# A helical minibinder against a DUF7660 protein

The target was a DUF7660 domain-containing protein from Paenibacillaceae: MNIYEELAEVDGRDGFIEFVHRLTKDLEENGEEWANVTLKDYLLGIASWVEDGVHERDEQNGRMPGASVPRRADVEWERLAFLLFAAGRYE

We began with this 66-residue minibinder: SMAINILKQLIEGFEELKKYYREIIAKSPGSPRAERAEEALEFIEILQDALEEVLEDLEAKEAAAQ

Backbone model:
């Protein structure tokens, strides 16, 4: 299963933990596909994603919850996994 | 292990990001920029808490393997 399919199947806390393991292996095995591979660049990717993501449409006309910073009660493990995946690639 | 060290460094980096956002909030309380920084700060705190759970799980697994 490729990492995009694994990301789509993240479910709950345990799924998130397993996905973080997979993401570290992806960096080791497919690091050439990552844009942000230093700690500094990765952190900047996270910050940029959070600051920019409040208004991008994650699916359609900007309705997506990912377009706004989630309230603490609404945070889903799948969305956190998506952020971590995207941070390695977001420029 | 490598994964544990990477997570520790990342979590330390989140402390610097939170400090950055807190300084923006303190310098411009109530401004639109401070409001965005407060939202970003809350999200980074949620993400850090989630990663700390991952780190605890990994450390527990390594300790059990000894």
């Amino acid at each position: 299963m490729n990492i995009y399919e694994e990301l789509a199947e993240v479910d709950g806390r345990d799924g998130f933990i397993e996905f973080v393991h997979r993401l570290t292996k992806d960096l080791e095995e497919n690091g050439e596909e990552w844009a942000n591979v230093t700690l500094k660049d990765y952190l900047l990717g996270i910050a940029s994603w959070v600051e920019d993501g409040v208004h991008e449409r994650d699916e359609q006309n900007g309705r997506m919850p990912g377009a706004s910073v989630p309230r603490r009660a609404d945070v889903e493990w799948e969305r956190l996994a998506f952020l971590l995946f995207a941070a390695g690639r977001y420029e | 292990s490598m994964a544990i060290n990477i997570l520790k460094q990342l979590i330390e980096g989140f402390e610097e990001l939170k400090k950055y956002y807190r300084e923006i909030i303190a310098k411009s309380p109530g401004s639109p920029r401070a409001e965005r920084a407060e939202e970003a700060l809350e999200f980074i705190e949620i993400l850090q808490d989630a990663l700390e759970e991952v780190l605890e799980d990994l450390e527990a697994k390594e300790a059990a393997a000894q």

The site was a largely helical surface, where hydrophobic target residues such as Phe16, Leu43, Val50 and Leu80 were bordered by charged ones, including Arg13, Glu51 and Arg72. The binder laid two helices across it.

Every structure here was computed, and every verdict on binding came from a prediction about the interface, with nothing measured. Each design was made from the best one so far, the parent, and compared with it. Residues belong to the binder unless I assign them to the target.

## The hydrophobic face and its border

The first design changed Ala3 to Glu and Glu35 to Phe, and the modelled interface improved. Ala3 had only brushed target Thr24, while the longer glutamate also grazed target His21. Position 35 had no consistent partner before or after, and Ile46 lost its contact with target Val75. These small shifts did not clearly explain the gain, but both substitutions went forward.

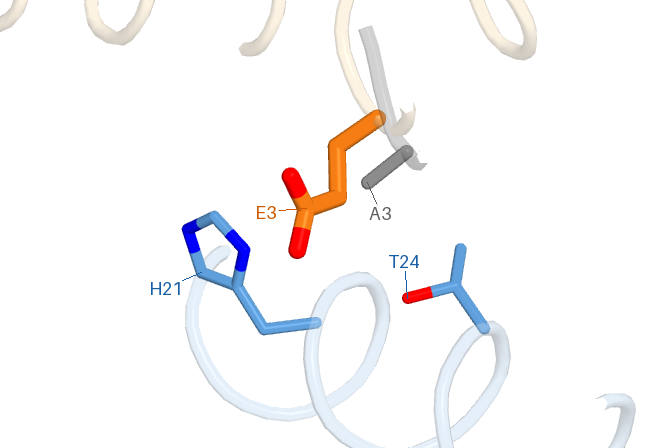
Ala3 to Glu near target His21 and Thr24, with the old side chain gray, the new one orange and target residues blue. Only one of the repeated predictions is pictured each time, with dashes for its possible hydrogen bonds; the description keeps to bonds found in a majority of the models.

With Leu10 to Thr and Ala50 to Met, predicted affinity was far lower. The binder could no longer be placed reliably, so we had only the parent's contacts to reason from. Leu10 had rested against target Leu39, Tyr42 and Leu43, and Ala50 against target Phe16 and Trp77. Threonine may have covered too little of one patch, or methionine crowded the other.

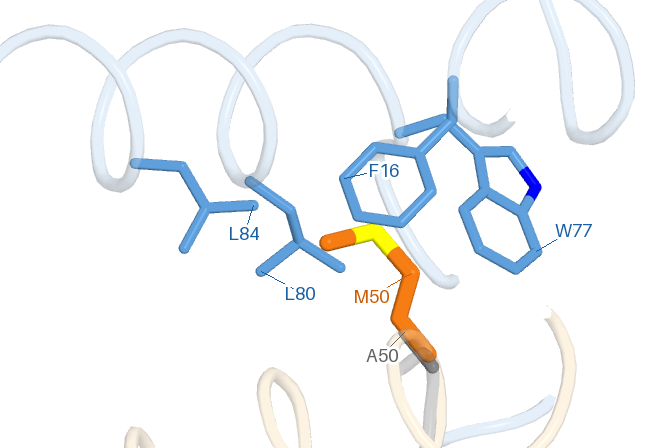
Ala50 to Met, overlaid on the parent's pose, with target Phe16 and Trp77.

Ala40 to Lys and Leu58 to Tyr made the modelled interaction much weaker and left the pose uncertain. Ala40 had lightly touched target Val50 and Val54, unpromising neighbours for a charge, while Leu58 had leaned on target His21. Either larger replacement might have fitted poorly.

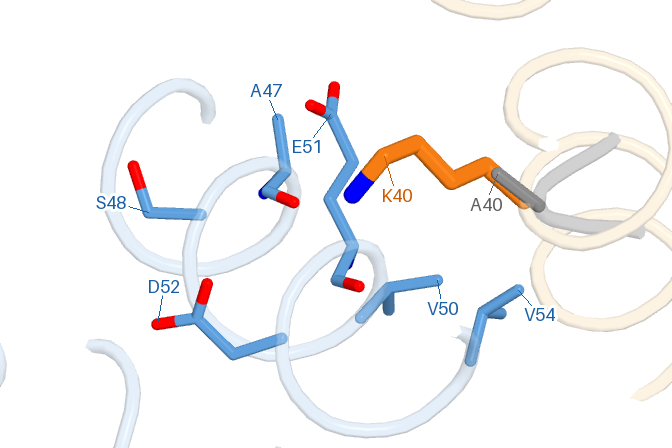
Ala40 to Lys on the parent's pose, near target Val50, Glu51 and Val54.

Next came Ile46 to Lys and Leu47 to Phe, with a strongly negative predicted effect. No trustworthy complex emerged. Ile46 had lain against target Arg72, which could repel a lysine. Leu47 had nestled against target Leu80 and Leu84, where a rigid ring may have been the wrong shape.

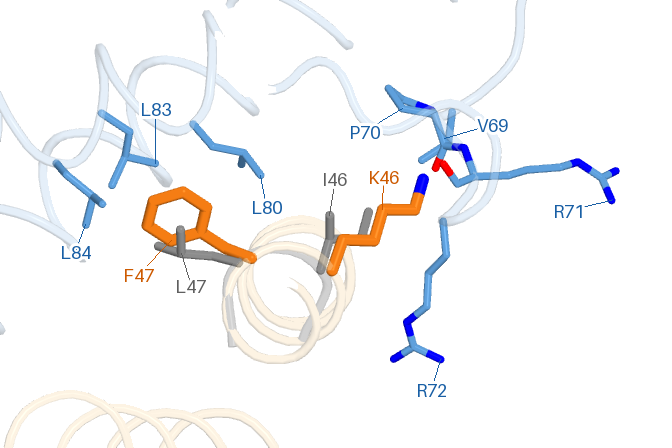
Ile46 to Lys and Leu47 to Phe on the parent's pose, with target Arg72, Leu80 and Leu84.

When Gly13 went to Ala and Glu42 to Asn, the modelled interface deteriorated sharply, with no dependable pose. In the parent, Gly13 had skimmed target Leu43 and Glu42 had held no steady contact. Perhaps glycine allowed an approach too close for even a methyl group, though the contacts offered little evidence.

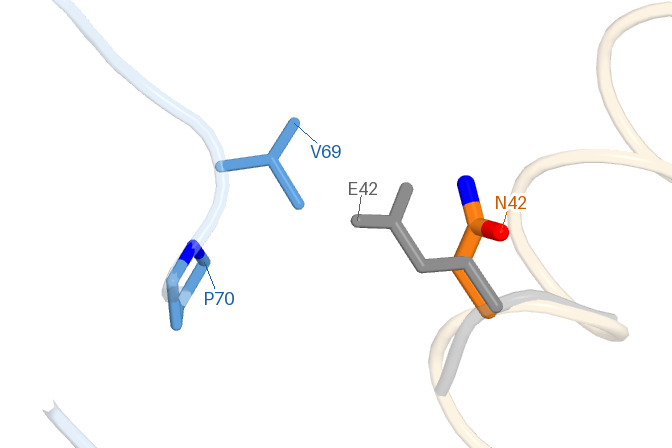
Glu42 to Asn, placed on the parent's pose beside target Val69 and Pro70.

Leu10 to Lys with Leu58 to Ser gave much lower predicted affinity. The placement was unresolved, but lysine would have brought charge to target Leu39, Tyr42 and Leu43, and serine would have offered target His21 little surface. Both designs that made position 10 polar fared badly, although each carried another substitution.

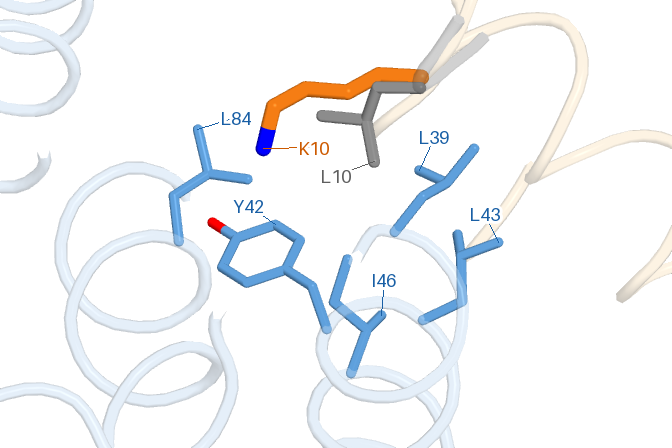
Leu10 to Lys on the parent's pose, facing target Leu39, Tyr42 and Leu43.

Two charge reversals, Glu3 to Lys and Asp49 to Lys, weakened the modelled interaction greatly, leaving no clear binding arrangement. Asp49 had formed a salt bridge with target Arg72, so attraction may have become repulsion. Lysine might also have suited target His21 and Thr24 less well than Glu3 had.

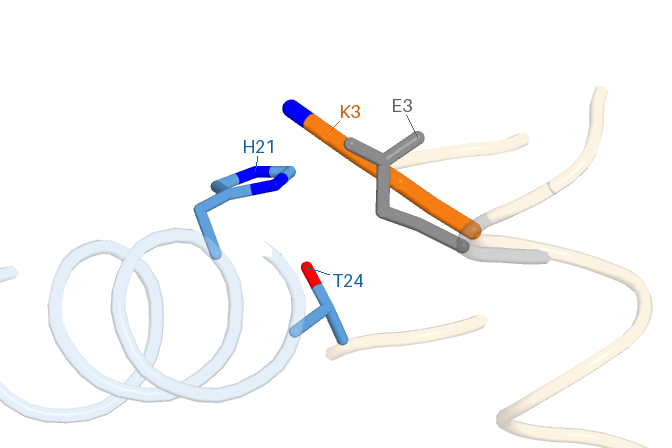
Glu3 to Lys, overlaid on the parent's pose, with target His21 and Thr24.

## Around target Val50 and the polar rim

For Pro32 to Leu and Phe43 to Met, the predicted effect was large and positive. Phe43 had contacted target Val50, Leu80 and Leu83; methionine kept only the valine. Pro32 had had no regular partner, whereas Leu32 just reached target Asp58. Elsewhere, Arg36 gained a salt bridge to that aspartate, and Glu3 settled against target His21.

Removing proline may have let the start of the second helix adjust, or flexible methionine may have eased the fit. The two could not be separated, and this design became the parent.

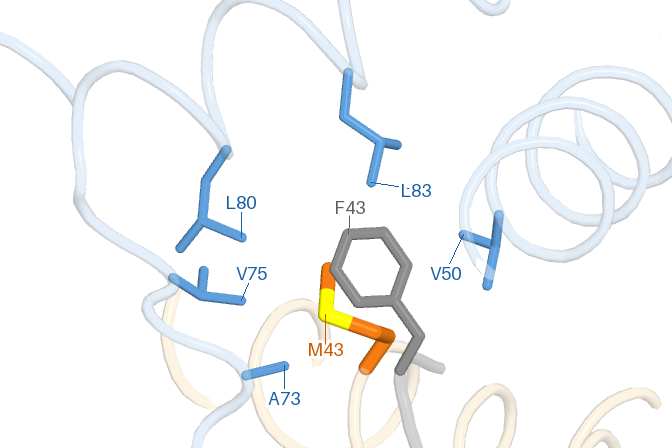
Phe43 to Met among target Val50, Leu80 and Leu83.

Glu39 to Asp and Ala40 to Thr left predicted affinity about the same. Aspartate still touched target Val54 and Val69, but shed both a salt bridge to target Arg57 and an unfavourable approach to target Asp58. Thr40 met target Val50 more fully, and Leu17 reached target Leu43. Gains and losses plausibly cancelled, and the parent stayed.

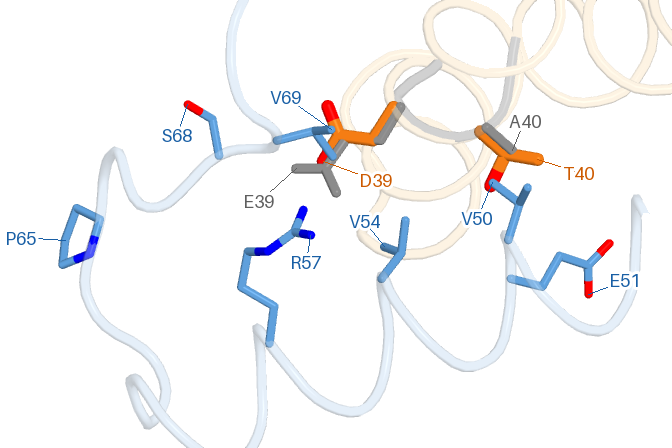
Glu39 to Asp and Ala40 to Thr, with target Val50, Val54, Arg57 and Val69.

After Tyr20 to Trp and Glu53 to Asp, the modelled interaction got weaker. Either ring only grazed target Glu51, and either acid formed a salt bridge with target Arg13. Glu3 lost its packing against target His21, but the contacts at the substituted positions did not explain the decline.

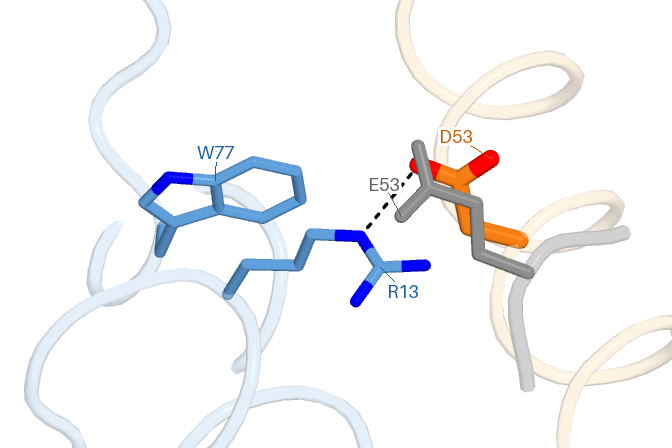
Glu53 to Asp beside target Arg13 and Trp77.

The design with Tyr21 to Phe and Leu51 to His had far lower predicted affinity and no reliable pose. Phenylalanine lacked the hydroxyl with which Tyr21 had hydrogen-bonded to target Glu51. Histidine put a polar ring where Leu51 had met target Phe16 and Leu84. Either could have been costly.

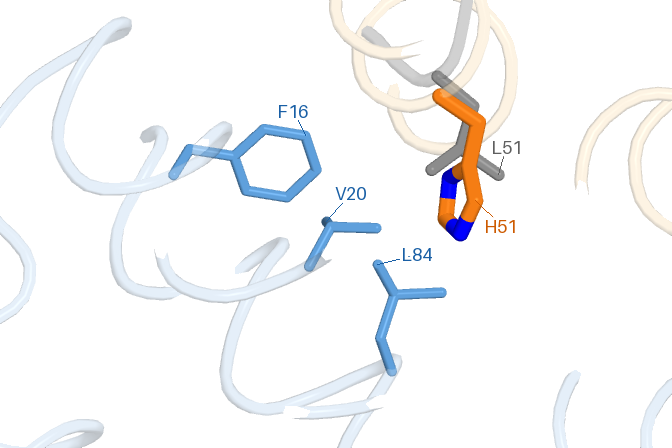
Leu51 to His on the parent's pose, near target Phe16, Val20 and Leu84.

Pairing Tyr21 to Phe with Phe35 to Tyr also made the modelled interface deteriorate severely, with the placement again in doubt. Phe35 had rested on target Pro65, which tyrosine could plausibly do too. Suspicion therefore fell on the missing Tyr21 hydroxyl, though its removal was never tested alone.

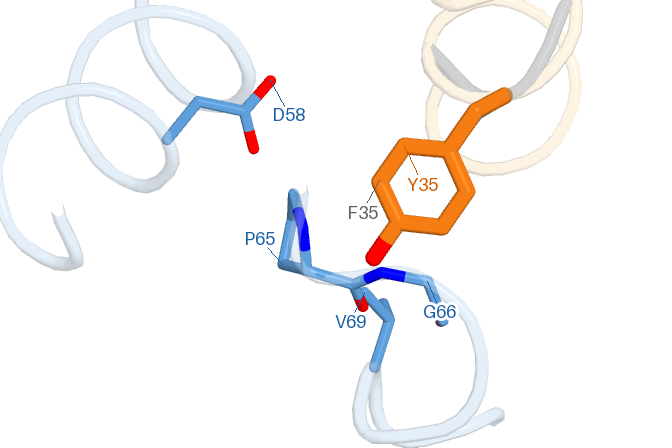
Phe35 to Tyr, placed on the parent's pose beside target Pro65.

Leu32 to Arg and Met43 to Tyr had an essentially neutral predicted effect. Tyrosine extended beyond target Val50 to target Val69, Pro70, Leu80 and Leu83, while Arg32 found no lasting partner. Glu39 no longer sat close to target Asp58, and Leu51 lost target Leu84. Broader contact at position 43 brought no net gain in this pairing, so the parent remained.

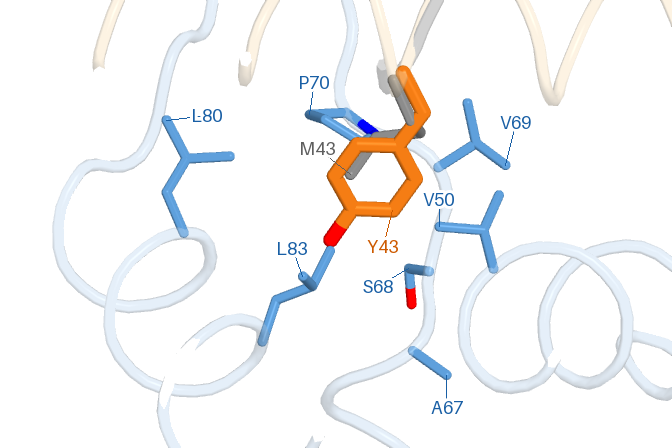
Met43 to Tyr among target Val50, Val69, Pro70, Leu80 and Leu83.

## Target Asp58 and the neighbouring loop

With Phe35 to Glu and Ala60 to Glu, the modelled interaction held roughly steady. Position 35 traded packing against target Pro65 for a salt bridge with target Arg63, apparently a fair exchange, and position 60 stayed unengaged. Neither substitution was kept.

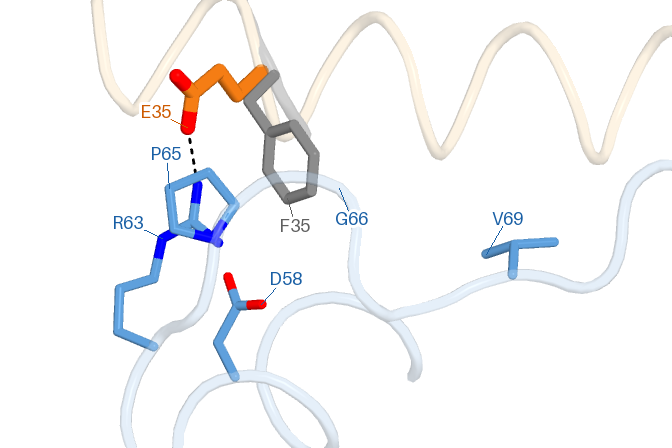
Phe35 to Glu near target Arg63 and Pro65.

Arg36 to Tyr and Val54 to Ile lowered predicted affinity steeply, and no convincing pose remained. Arg36 had lain against target Val54 and His55, hydrogen-bonded to that histidine and paired with target Asp58; tyrosine could not supply the charge. The binder's own Val54 had fitted against target Phe16, Ile17 and Val20, where isoleucine may have been too bulky.

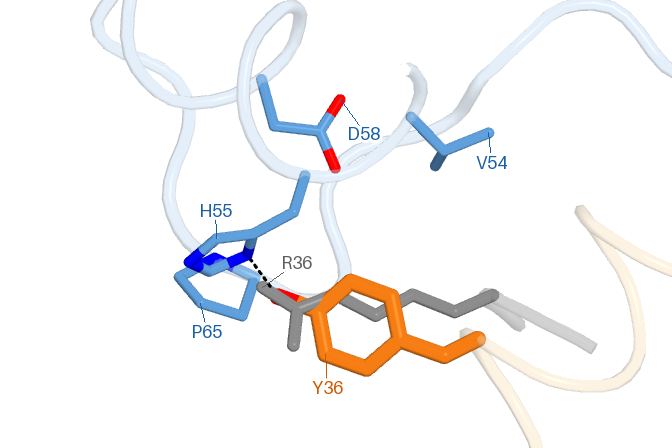
Arg36 to Tyr with target Val54, His55 and Asp58.

The predicted effect of Gly13 to His and Glu39 to Ile was strongly negative, leaving the geometry uncertain. Histidine may have collided with target Leu43. Isoleucine might have preserved packing against target Val54 and Val69, but could not replace the salt bridge to target Arg57. Aspartate had lost that bridge earlier without net cost, so its loss seemed an insufficient explanation.

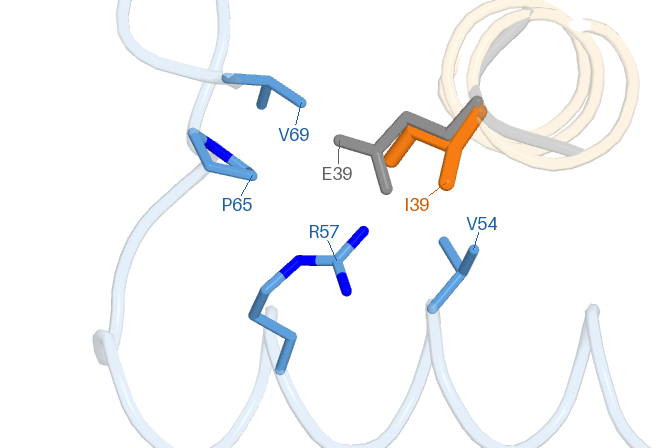
Glu39 to Ile on the parent's pose, with target Val54, Arg57 and Val69.

Gly13 to Ala with Arg36 to Glu made the modelled interaction far weaker, without a credible pose. Glutamate would have faced target Asp58 with a like charge, and alanine would have added bulk near target Leu43. Every design replacing Gly13 or Arg36 had suffered heavily, though always with a second substitution present.

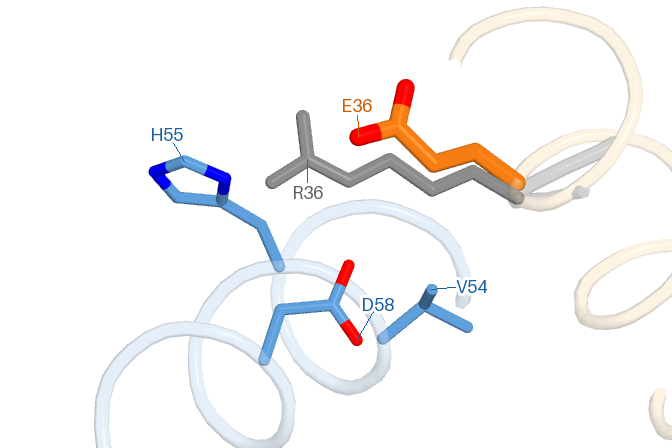
Arg36 to Glu, overlaid on the parent's pose, with target Val54, His55 and Asp58.

## The patches at target Leu43 and Arg13

When Ile6 went to Leu and Phe14 to Leu, predicted affinity was higher. Leu6 lightly touched target Thr24, where Ile6 had made no steady contact, and Leu14 kept the ring's partners, target Leu43 and Ile46. Leu17 gained target Ala47, while Leu10 lost target Leu43 and Leu51 lost target Leu84. The first helix may have seated itself more comfortably. Both substitutions passed into the new parent.

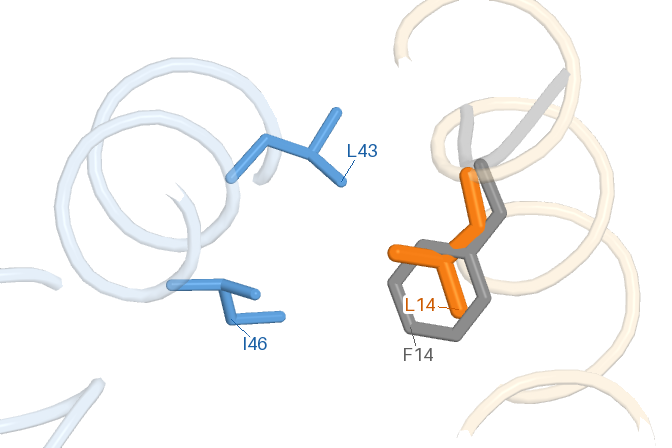
Phe14 to Leu against target Leu43 and Ile46.

Glu42 to Asp and Glu53 to Ile produced little change in predicted affinity. In this parent, Glu42 had touched target Arg72 and hydrogen-bonded to its backbone; the shorter aspartate did neither. Ile53 replaced the salt bridge to target Arg13 with packing against the same residue. Those polar contacts seemed dispensable in this combination, but the parent was retained.

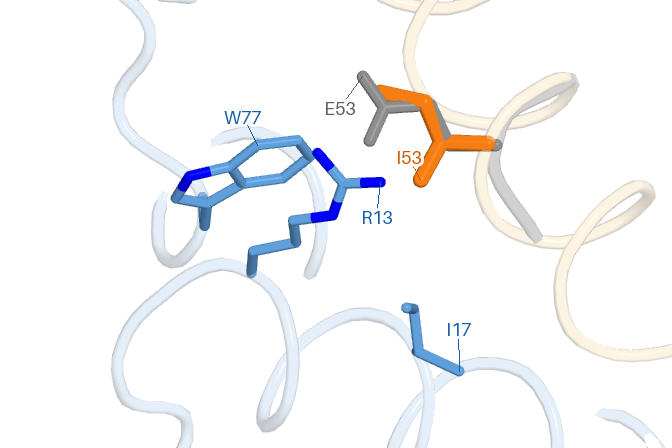
Glu53 to Ile near target Arg13, Ile17 and Trp77.

## The whole interface

The best design combined Ala3 to Glu, Ile6 to Leu, Phe14 to Leu, Pro32 to Leu, Glu35 to Phe and Phe43 to Met. Its interface was modelled with confidence, and its predicted affinity was far higher than at the start.

Its sequence was: SMEINLLKQLIEGLEELKKYYREIIAKSPGSLRAFRAEEALEMIEILQDALEEVLEDLEAKEAAAQ

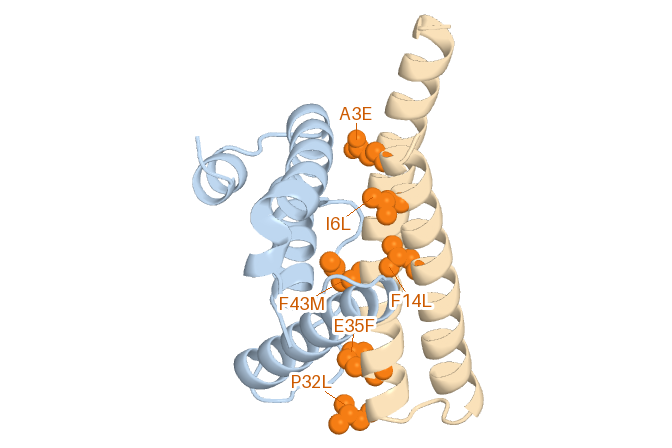
The final complex, with the target pale blue, the binder pale orange and side chains that differ from the start as orange spheres.

So what did this target want? Substitutions always came in pairs, which made the lessons about single positions inferences. The predictions favoured a mostly aliphatic centre. On the first helix, Leu10, Leu14 and Leu17 covered target Tyr42, Leu43, Ile46 and Ala47. On the second, Ile46 and Leu47 met the patch around target Leu80, small Ala50 faced target Phe16 and Trp77, and Val54 and Leu58 continued along target Ile17, Val20 and His21. Methionine suited position 43 against target Val50, and tyrosine was tolerated there.

Around that centre, the predictions favoured a hydrogen-bonding Tyr21 for target Glu51, a positive Arg36 for target Asp58, Glu3 for target His21, and acidic side chains near target Arg72. Positions 35 and 53 accepted either acidic or hydrophobic residues.

The changes to avoid, as far as the predictions went, were bulk at Gly13 or Ala50, polar replacements for the interface leucines, larger side chains at Leu47 or Val54, lysine near target Arg72 or Val50, and loss of the Tyr21 hydroxyl or the positive charge of Arg36.